Engineer: The target is a bacterial toxin: MVYRVNITNKATKAIARLPRPAQERVAEAILALADDPRPVGCKKLVGDDRWRLRVGNYRVLYTIDDGQLTVVVVRVGHRREVYK

The starting design is an antibody Fv: VH: EVQLLESGGGLVQPGGSLRLSCAASGFDFNIYVMSWVRQAPGKGLEWVSSILALLDFIYYADSVKGRFTISRDNSKNTLYLQMNSLRAEDTAVYYCARIFIPDSKSGPNDTVWGQGTTVTVSS VL: QAVLTQPASLSASPGASASLTCTLRSGFNVGDYSIYWYQQKPGSPPQYLLRYKSDSDKQQGSGVPSRFSGSKDASANAGILLISGLQSEDEADYYCMITRFLRAVFGGGTKLTVL

Predicted complex (target, then binder):
């Protein structure tokens, strides 16, 4: 079962500002969500509908809609800054 | 049914240009890495370029950097290769391919190849 | 220096087994890569056979007979395609491939002759 993956403009811009090796690792992690939206090491945020995926020192925040088979990446950032 | 169909090959003089097209069907083009792979007559396979449409990430083999441009039109589910400053060594069958398999255990993800389109660069 | 090296040719008899090697250049560790294998017959595009990273992380291509299998020889830094029970239709060129984030590299290919 394959999920559609969408990325917000904000998240896309955040990825573009990362160092190139981090861009590649983050991109690979995001693409893998299409095949498994809840990979080993993901975590649902407390009090929040968003999920978090760890990629080195970076975090990918995303939502999962199982009814529409859709993942939306809404935020990408350094672990110290991404949680607002 | 996943299918890839190339077109646009032909005979061109050195220094000339061609634009290859690849019509894709049966899958969401946006989330897959799409590639061009070529094969010179009697030779092996050579990766040329890849694009991930979702993030607009683009990579080229060193042999084609600055001369070739990969692109896509998501509304037409079509991949392109603009080839400029063509040389005799660019003579090959050009394949459109989906060769990057997601690291997943949720189902089969075979690579997919088109039938190829022939580019001949000759005086 | 080629990243992936394959012998140019290999011959084997019908019913026997063929072991096709794909050796990674120094600086690449075969344990770190999925090794992809393709079969190509004259006039046709490559056909996906299988991917092998480890016994727990591998994939057989759709419709590919189980007599095709992948493995690795860590001491030789090589991926291996084993074809058992060789049939005349297995006569083809065989390519290995590795990938690293949107970039790919192919071996030079092995021409398998079934005599």

How does it sit on the toxin?

Analyst: The structures are models, and every effect on binding is predicted from them rather than measured. Numbering is sequential along each chain, and antibody residues are marked VH or VL.

CDR-H2 covers a largely hydrophobic patch: VH L52 meets toxin L31, VH L54 meets toxin V5 and I7, VH L55 meets toxin I7 and A27, and VH F57 meets toxin Q23 and A27. VH Y59 hydrogen-bonds to toxin R20 and E24, while VH S104 and S106 in CDR-H3 reach toxin D35. From CDR-L3, VL F101 lies along the toxin's helix at E24, A27 and E28, and VL R103 forms a salt bridge with that E24.

Engineer: Summarise the binding consequence of the first round, VL R100Q.

Analyst: Predicted binding is essentially unaltered. Neither arginine nor glutamine at this CDR-L3 position holds a contact with the toxin, so the charge seems dispensable. The start remains the working design.

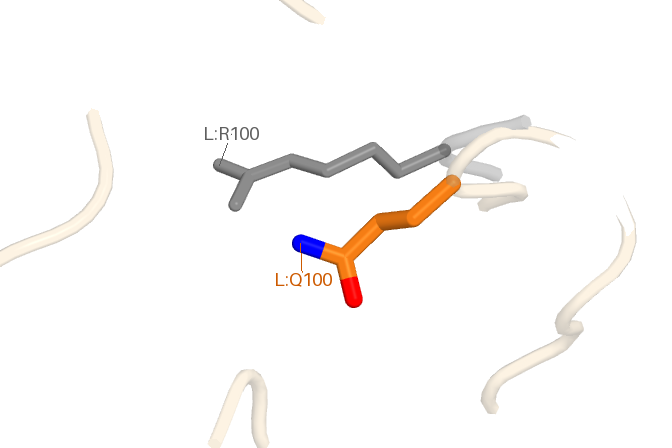
VL R100Q, with the old side chain gray and the new one orange; toxin residues, otherwise blue, are too distant to appear. In every panel, a dashed line is a polar contact in that particular model; the text goes by what most predictions agree on, which may be fewer bonds.

Engineer: Is binding lost with VH I99F?

Analyst: No, a large gain is predicted, and the substitution enters the working design. Neither side chain at this CDR-H3 position steadily touches the toxin. Elsewhere, however, VH I31 now rests against toxin V5 and A34, and VH L55 reaches toxin I15. The larger ring may act indirectly, settling the loops into a better fit.

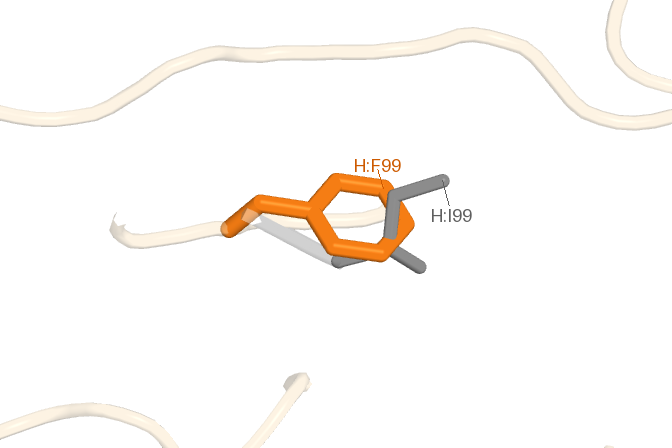
VH I99F, with no toxin residue near enough to show.

Engineer: Is binding preserved, improved, or reduced following VH S104Y?

Analyst: Preserved, in the prediction. In CDR-H3, serine's hydrogen bond to toxin D35 gives way to a ring that lies against toxin L31 and D35 and hydrogen-bonds to the L31 backbone. VH K105 and S106 gain backbone bonds, while VH F100 and P108 lose contacts. The changes may cancel, and serine stays.

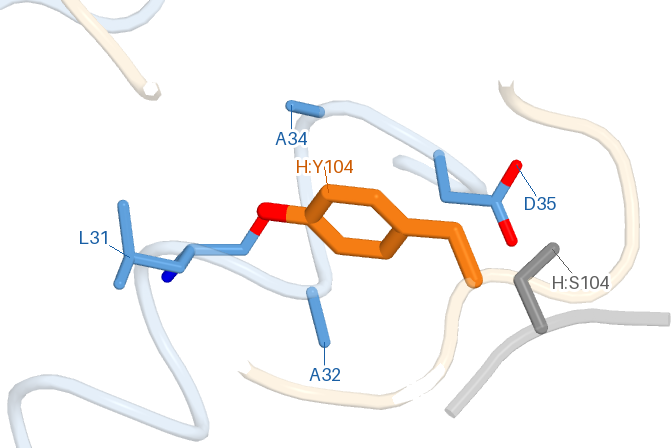
VH S104Y beside toxin L31, A32, A34 and D35.

Engineer: What is the consequence of VH S104G?

Analyst: Sharply reduced predicted binding. Glycine gives up the bond to toxin D35 and only grazes toxin E28, while contacts elsewhere with toxin I15 and A34 lapse. Since tyrosine is tolerated, the loop may need a side chain here to restrain it, more than serine's particular bond.

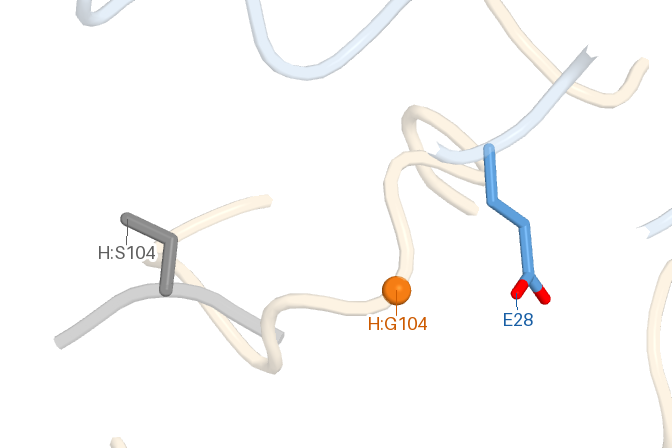
VH S104G near toxin E28, with the old binder laid onto the new pose.

Engineer: Is binding lost with VH G107A?

Analyst: Yes, predicted binding declines steeply. This CDR-H3 glycine only brushes toxin D35, whereas alanine presses against it and adds a backbone hydrogen bond. Yet packing with toxin I15, A32 and A34 is lost elsewhere. Even a methyl group may push the loop out of its preferred shape.

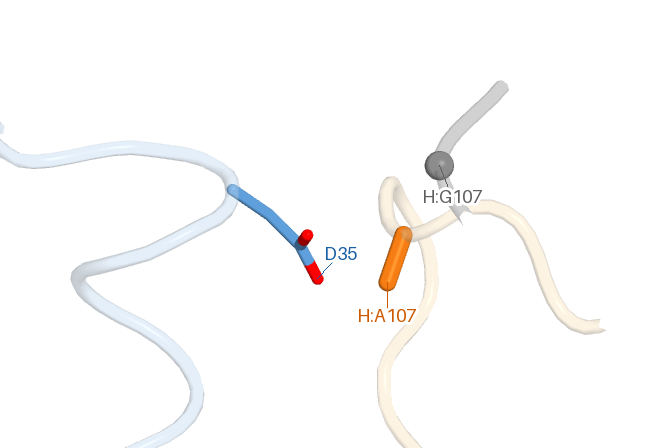
VH G107A beside toxin D35.

Engineer: Does VH P102R preserve, improve, or reduce binding?

Analyst: It greatly reduces modelled binding. Arginine keeps proline's contacts with toxin L31 and A32 and adds a salt bridge to toxin D35, but VH L55 leaves toxin I15 and VH P108 leaves toxin V2. Proline's rigidity in CDR-H3 may be worth more than the charge pair.

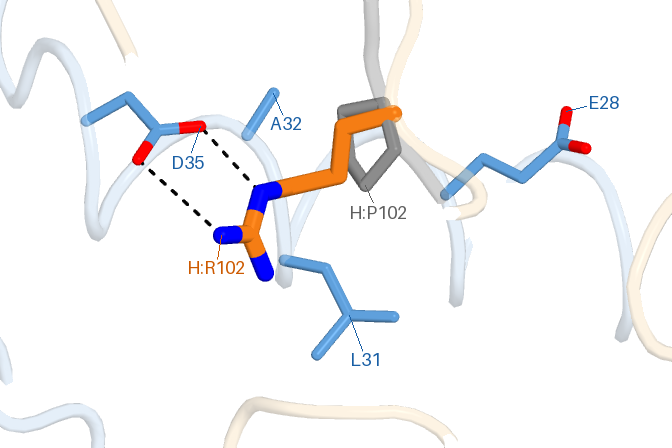
VH P102R with toxin E28, L31, A32 and D35.

Engineer: Summarise the effect of VH L54M+F100L.

Analyst: Much weaker binding is predicted. In CDR-H2, methionine keeps leucine's contacts with toxin V5 and I7 and adds toxin L31. In CDR-H3, the smaller leucine loses phenylalanine's contact with toxin D35. Packing against toxin I15, A32 and A34 also goes, and neither substitution can be blamed alone.

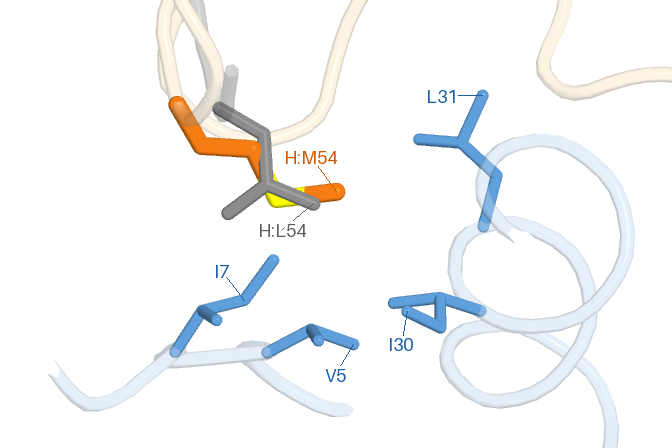
VH L54M among toxin V5, I7, I30 and L31.

Engineer: Is binding lost with VL N29S?

Analyst: No, it's predicted to be preserved. Neither residue at this CDR-L1 position engages the toxin consistently, which fits a neutral exchange. The working design still carries only VH I99F.

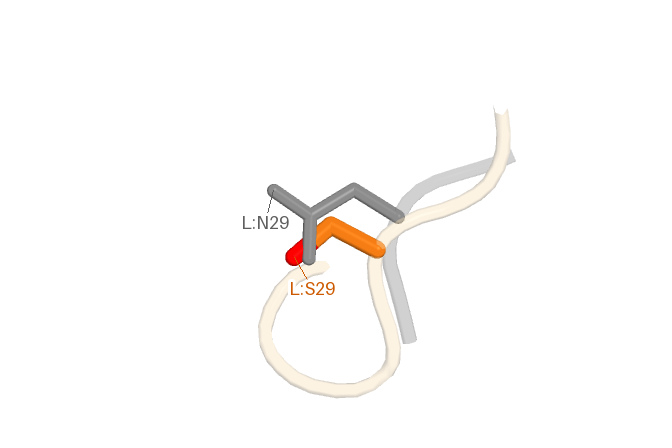
VL N29S, with no toxin residue close enough to draw.

Engineer: Is binding preserved, improved, or reduced following VH I31F+I101R?

Analyst: Greatly reduced, by prediction. In CDR-H1, phenylalanine keeps toxin V5 but trades toxin A34 for R4. In CDR-H3, arginine swaps isoleucine's packing against toxin L31 for a salt bridge with toxin D35. VH D103 also approaches that aspartate, bringing like charges together, and VH L52 loses toxin L31. Repulsion and poorer hydrophobic packing could both contribute, though the substitutions aren't separated.

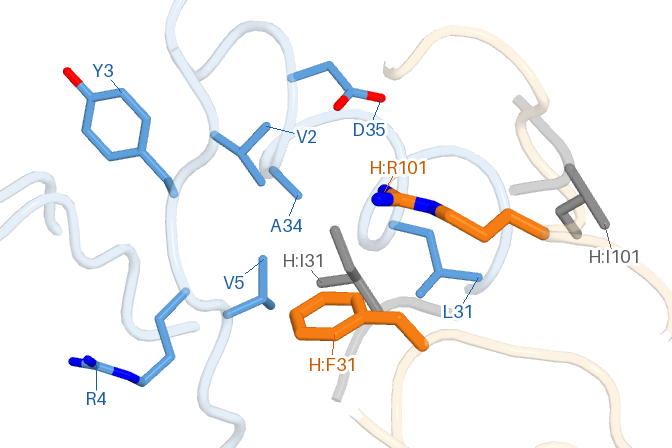
VH I31F+I101R with toxin R4, V5, L31, A34 and D35.

Engineer: What does VH Y59F+F100T do to binding?

Analyst: Computed binding falls sharply. Without its hydroxyl, VH residue 59 in CDR-H2 cannot hydrogen-bond to toxin E24 and only skims it and toxin R20. Threonine at VH 100 loses the contact with toxin D35, as leucine does. Either loss could matter.

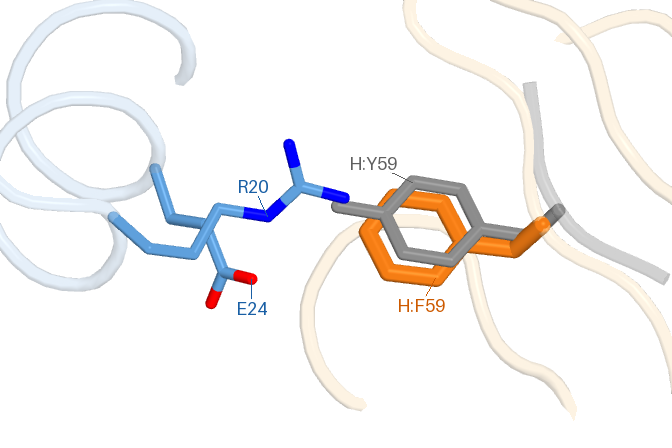
VH Y59F beside toxin R20 and E24.

Engineer: Is binding lost with VH S104G + VL L102I?

Analyst: Yes, a large decline is predicted. Glycine again drops the bond to toxin D35, and CDR-H1 loses contacts with toxin R4, V5 and A34. Neither leucine nor isoleucine at the CDR-L3 position holds the toxin. VH S104G fares similarly alone, so it probably suffices to explain this.

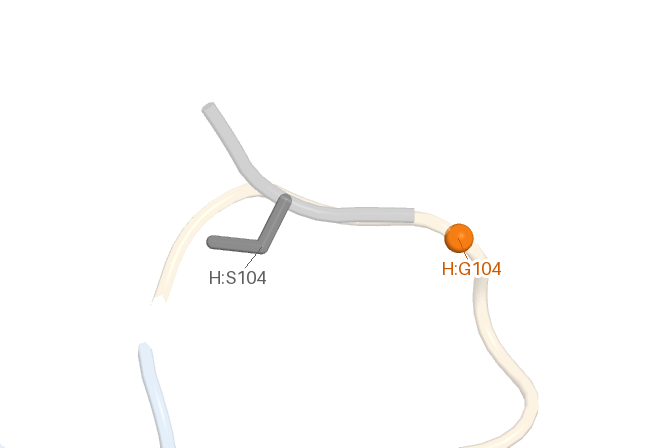
VH S104G, with the old binder laid onto the new pose and no toxin residue in range.

Engineer: Does VH D28S+G107R preserve, improve, or reduce binding?

Analyst: It reduces predicted binding. Serine in CDR-H1 removes the salt bridge to toxin R4. Arginine in CDR-H3 goes beyond glycine's glancing contact, reaching toxin V2 and pairing with toxin D35, but packing with toxin I15 and A34 lapses. The lost bridge or a disturbed loop could be responsible. The working design is unchanged.

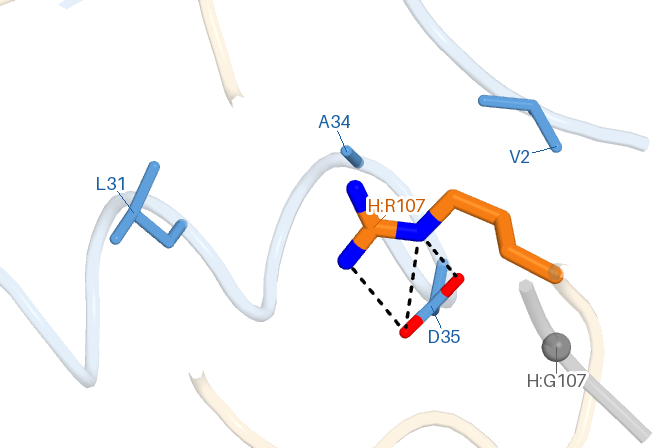
VH G107R near toxin V2, L31, A34 and D35.

Engineer: Summarise the binding consequence of VH P108L + VL R100Q.

Analyst: Enhanced binding is predicted, and both substitutions join the working design. Leucine in CDR-H3 keeps proline's contact with toxin V2 and extends to toxin D35, while VH F100 gains toxin L31. VL residue 100 still makes no lasting contact. Its earlier neutral result suggests that leucine's extra reach matters more, although VH P108L is not tested alone.

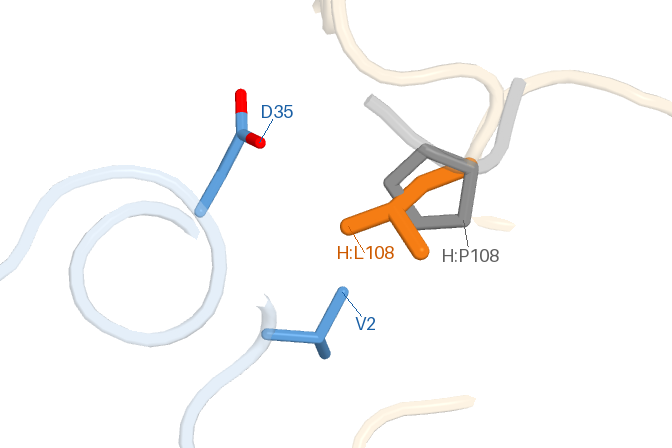
VH P108L against toxin V2 and D35.

Engineer: Is binding lost with VH S106N?

Analyst: No, modelled binding holds about level, so serine stays. This CDR-H3 serine already hydrogen-bonds to toxin D35. Asparagine adds packing and backbone bonds with the same residue, but these bring no evident benefit.

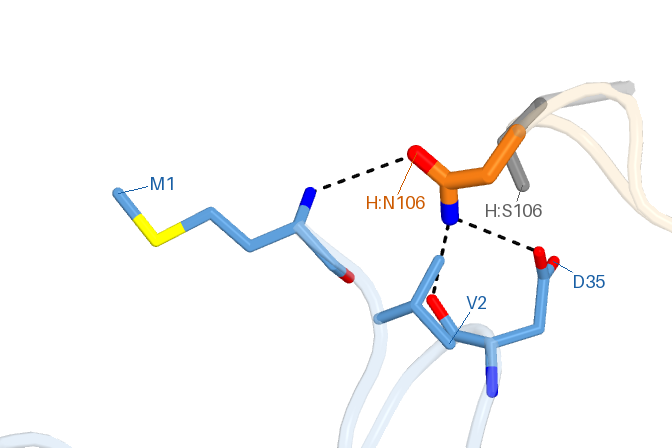
VH S106N near toxin M1, V2 and D35.

Engineer: Is binding preserved, improved, or reduced following VH P102Y+S106R?

Analyst: Reduced, in the prediction. Within CDR-H3, tyrosine keeps proline's contact with toxin A32 but exchanges toxin L31 for D35. Arginine replaces serine's hydrogen bond with a salt bridge and a bond to that aspartate's backbone, while VH F100 loses touch with it. Crowding or the loss of proline's rigidity may be responsible; the pair doesn't distinguish them.

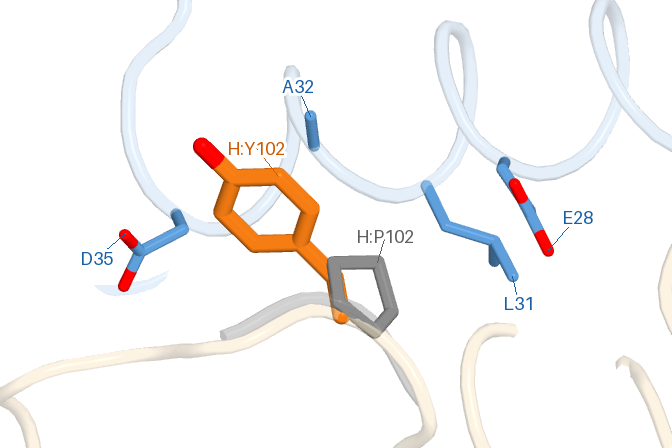
VH P102Y with toxin E28, L31, A32 and D35.

Engineer: Which design comes out best overall?

Analyst: The one carrying VH I99F + VH P108L + VL R100Q. It is predicted to bind far better than the start, with a confidently modelled interface: VH: EVQLLESGGGLVQPGGSLRLSCAASGFDFNIYVMSWVRQAPGKGLEWVSSILALLDFIYYADSVKGRFTISRDNSKNTLYLQMNSLRAEDTAVYYCARFFIPDSKSGLNDTVWGQGTTVTVSS VL: QAVLTQPASLSASPGASASLTCTLRSGFNVGDYSIYWYQQKPGSPPQYLLRYKSDSDKQQGSGVPSRFSGSKDASANAGILLISGLQSEDEADYYCMITQFLRAVFGGGTKLTVL

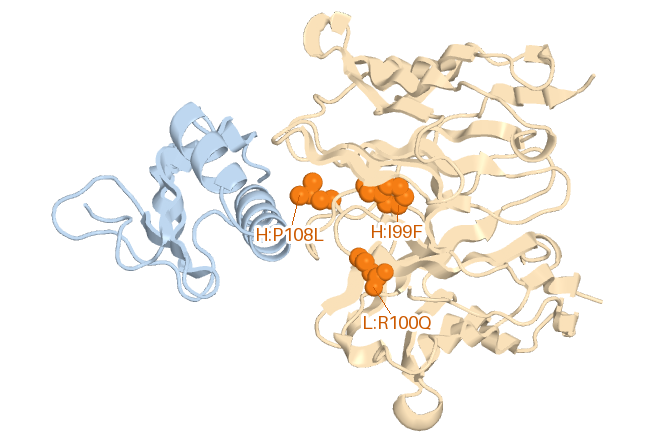
The final complex, with the toxin pale blue, the binder pale orange and side chains that differ from the start as orange spheres.

Engineer: What does this toxin want from a binder?

Analyst: The predictions favor hydrophobic cover over toxin V5, I7, I15, A27 and L31, supplied by VH I31, L52, L54, L55, F57 and F100, along with VL F101. Around that patch, they favor keeping an acid at VH 28 for toxin R4 and tyrosine at VH 59 for toxin E24, though both are changed only in paired substitutions.

In CDR-H3 they favor phenylalanine at VH 99, proline at VH 102, glycine at VH 107, probably leucine at VH 108, and neutral hydrogen-bonding side chains at VH 104 and 106 beside toxin D35. They disfavor glycine at VH 104 and extra contacts bought at the expense of the wider packing: every variant that adds an arginine bridge to toxin D35 is predicted to bind worse, and most of the poorer variants pull VH L55 away from toxin I15.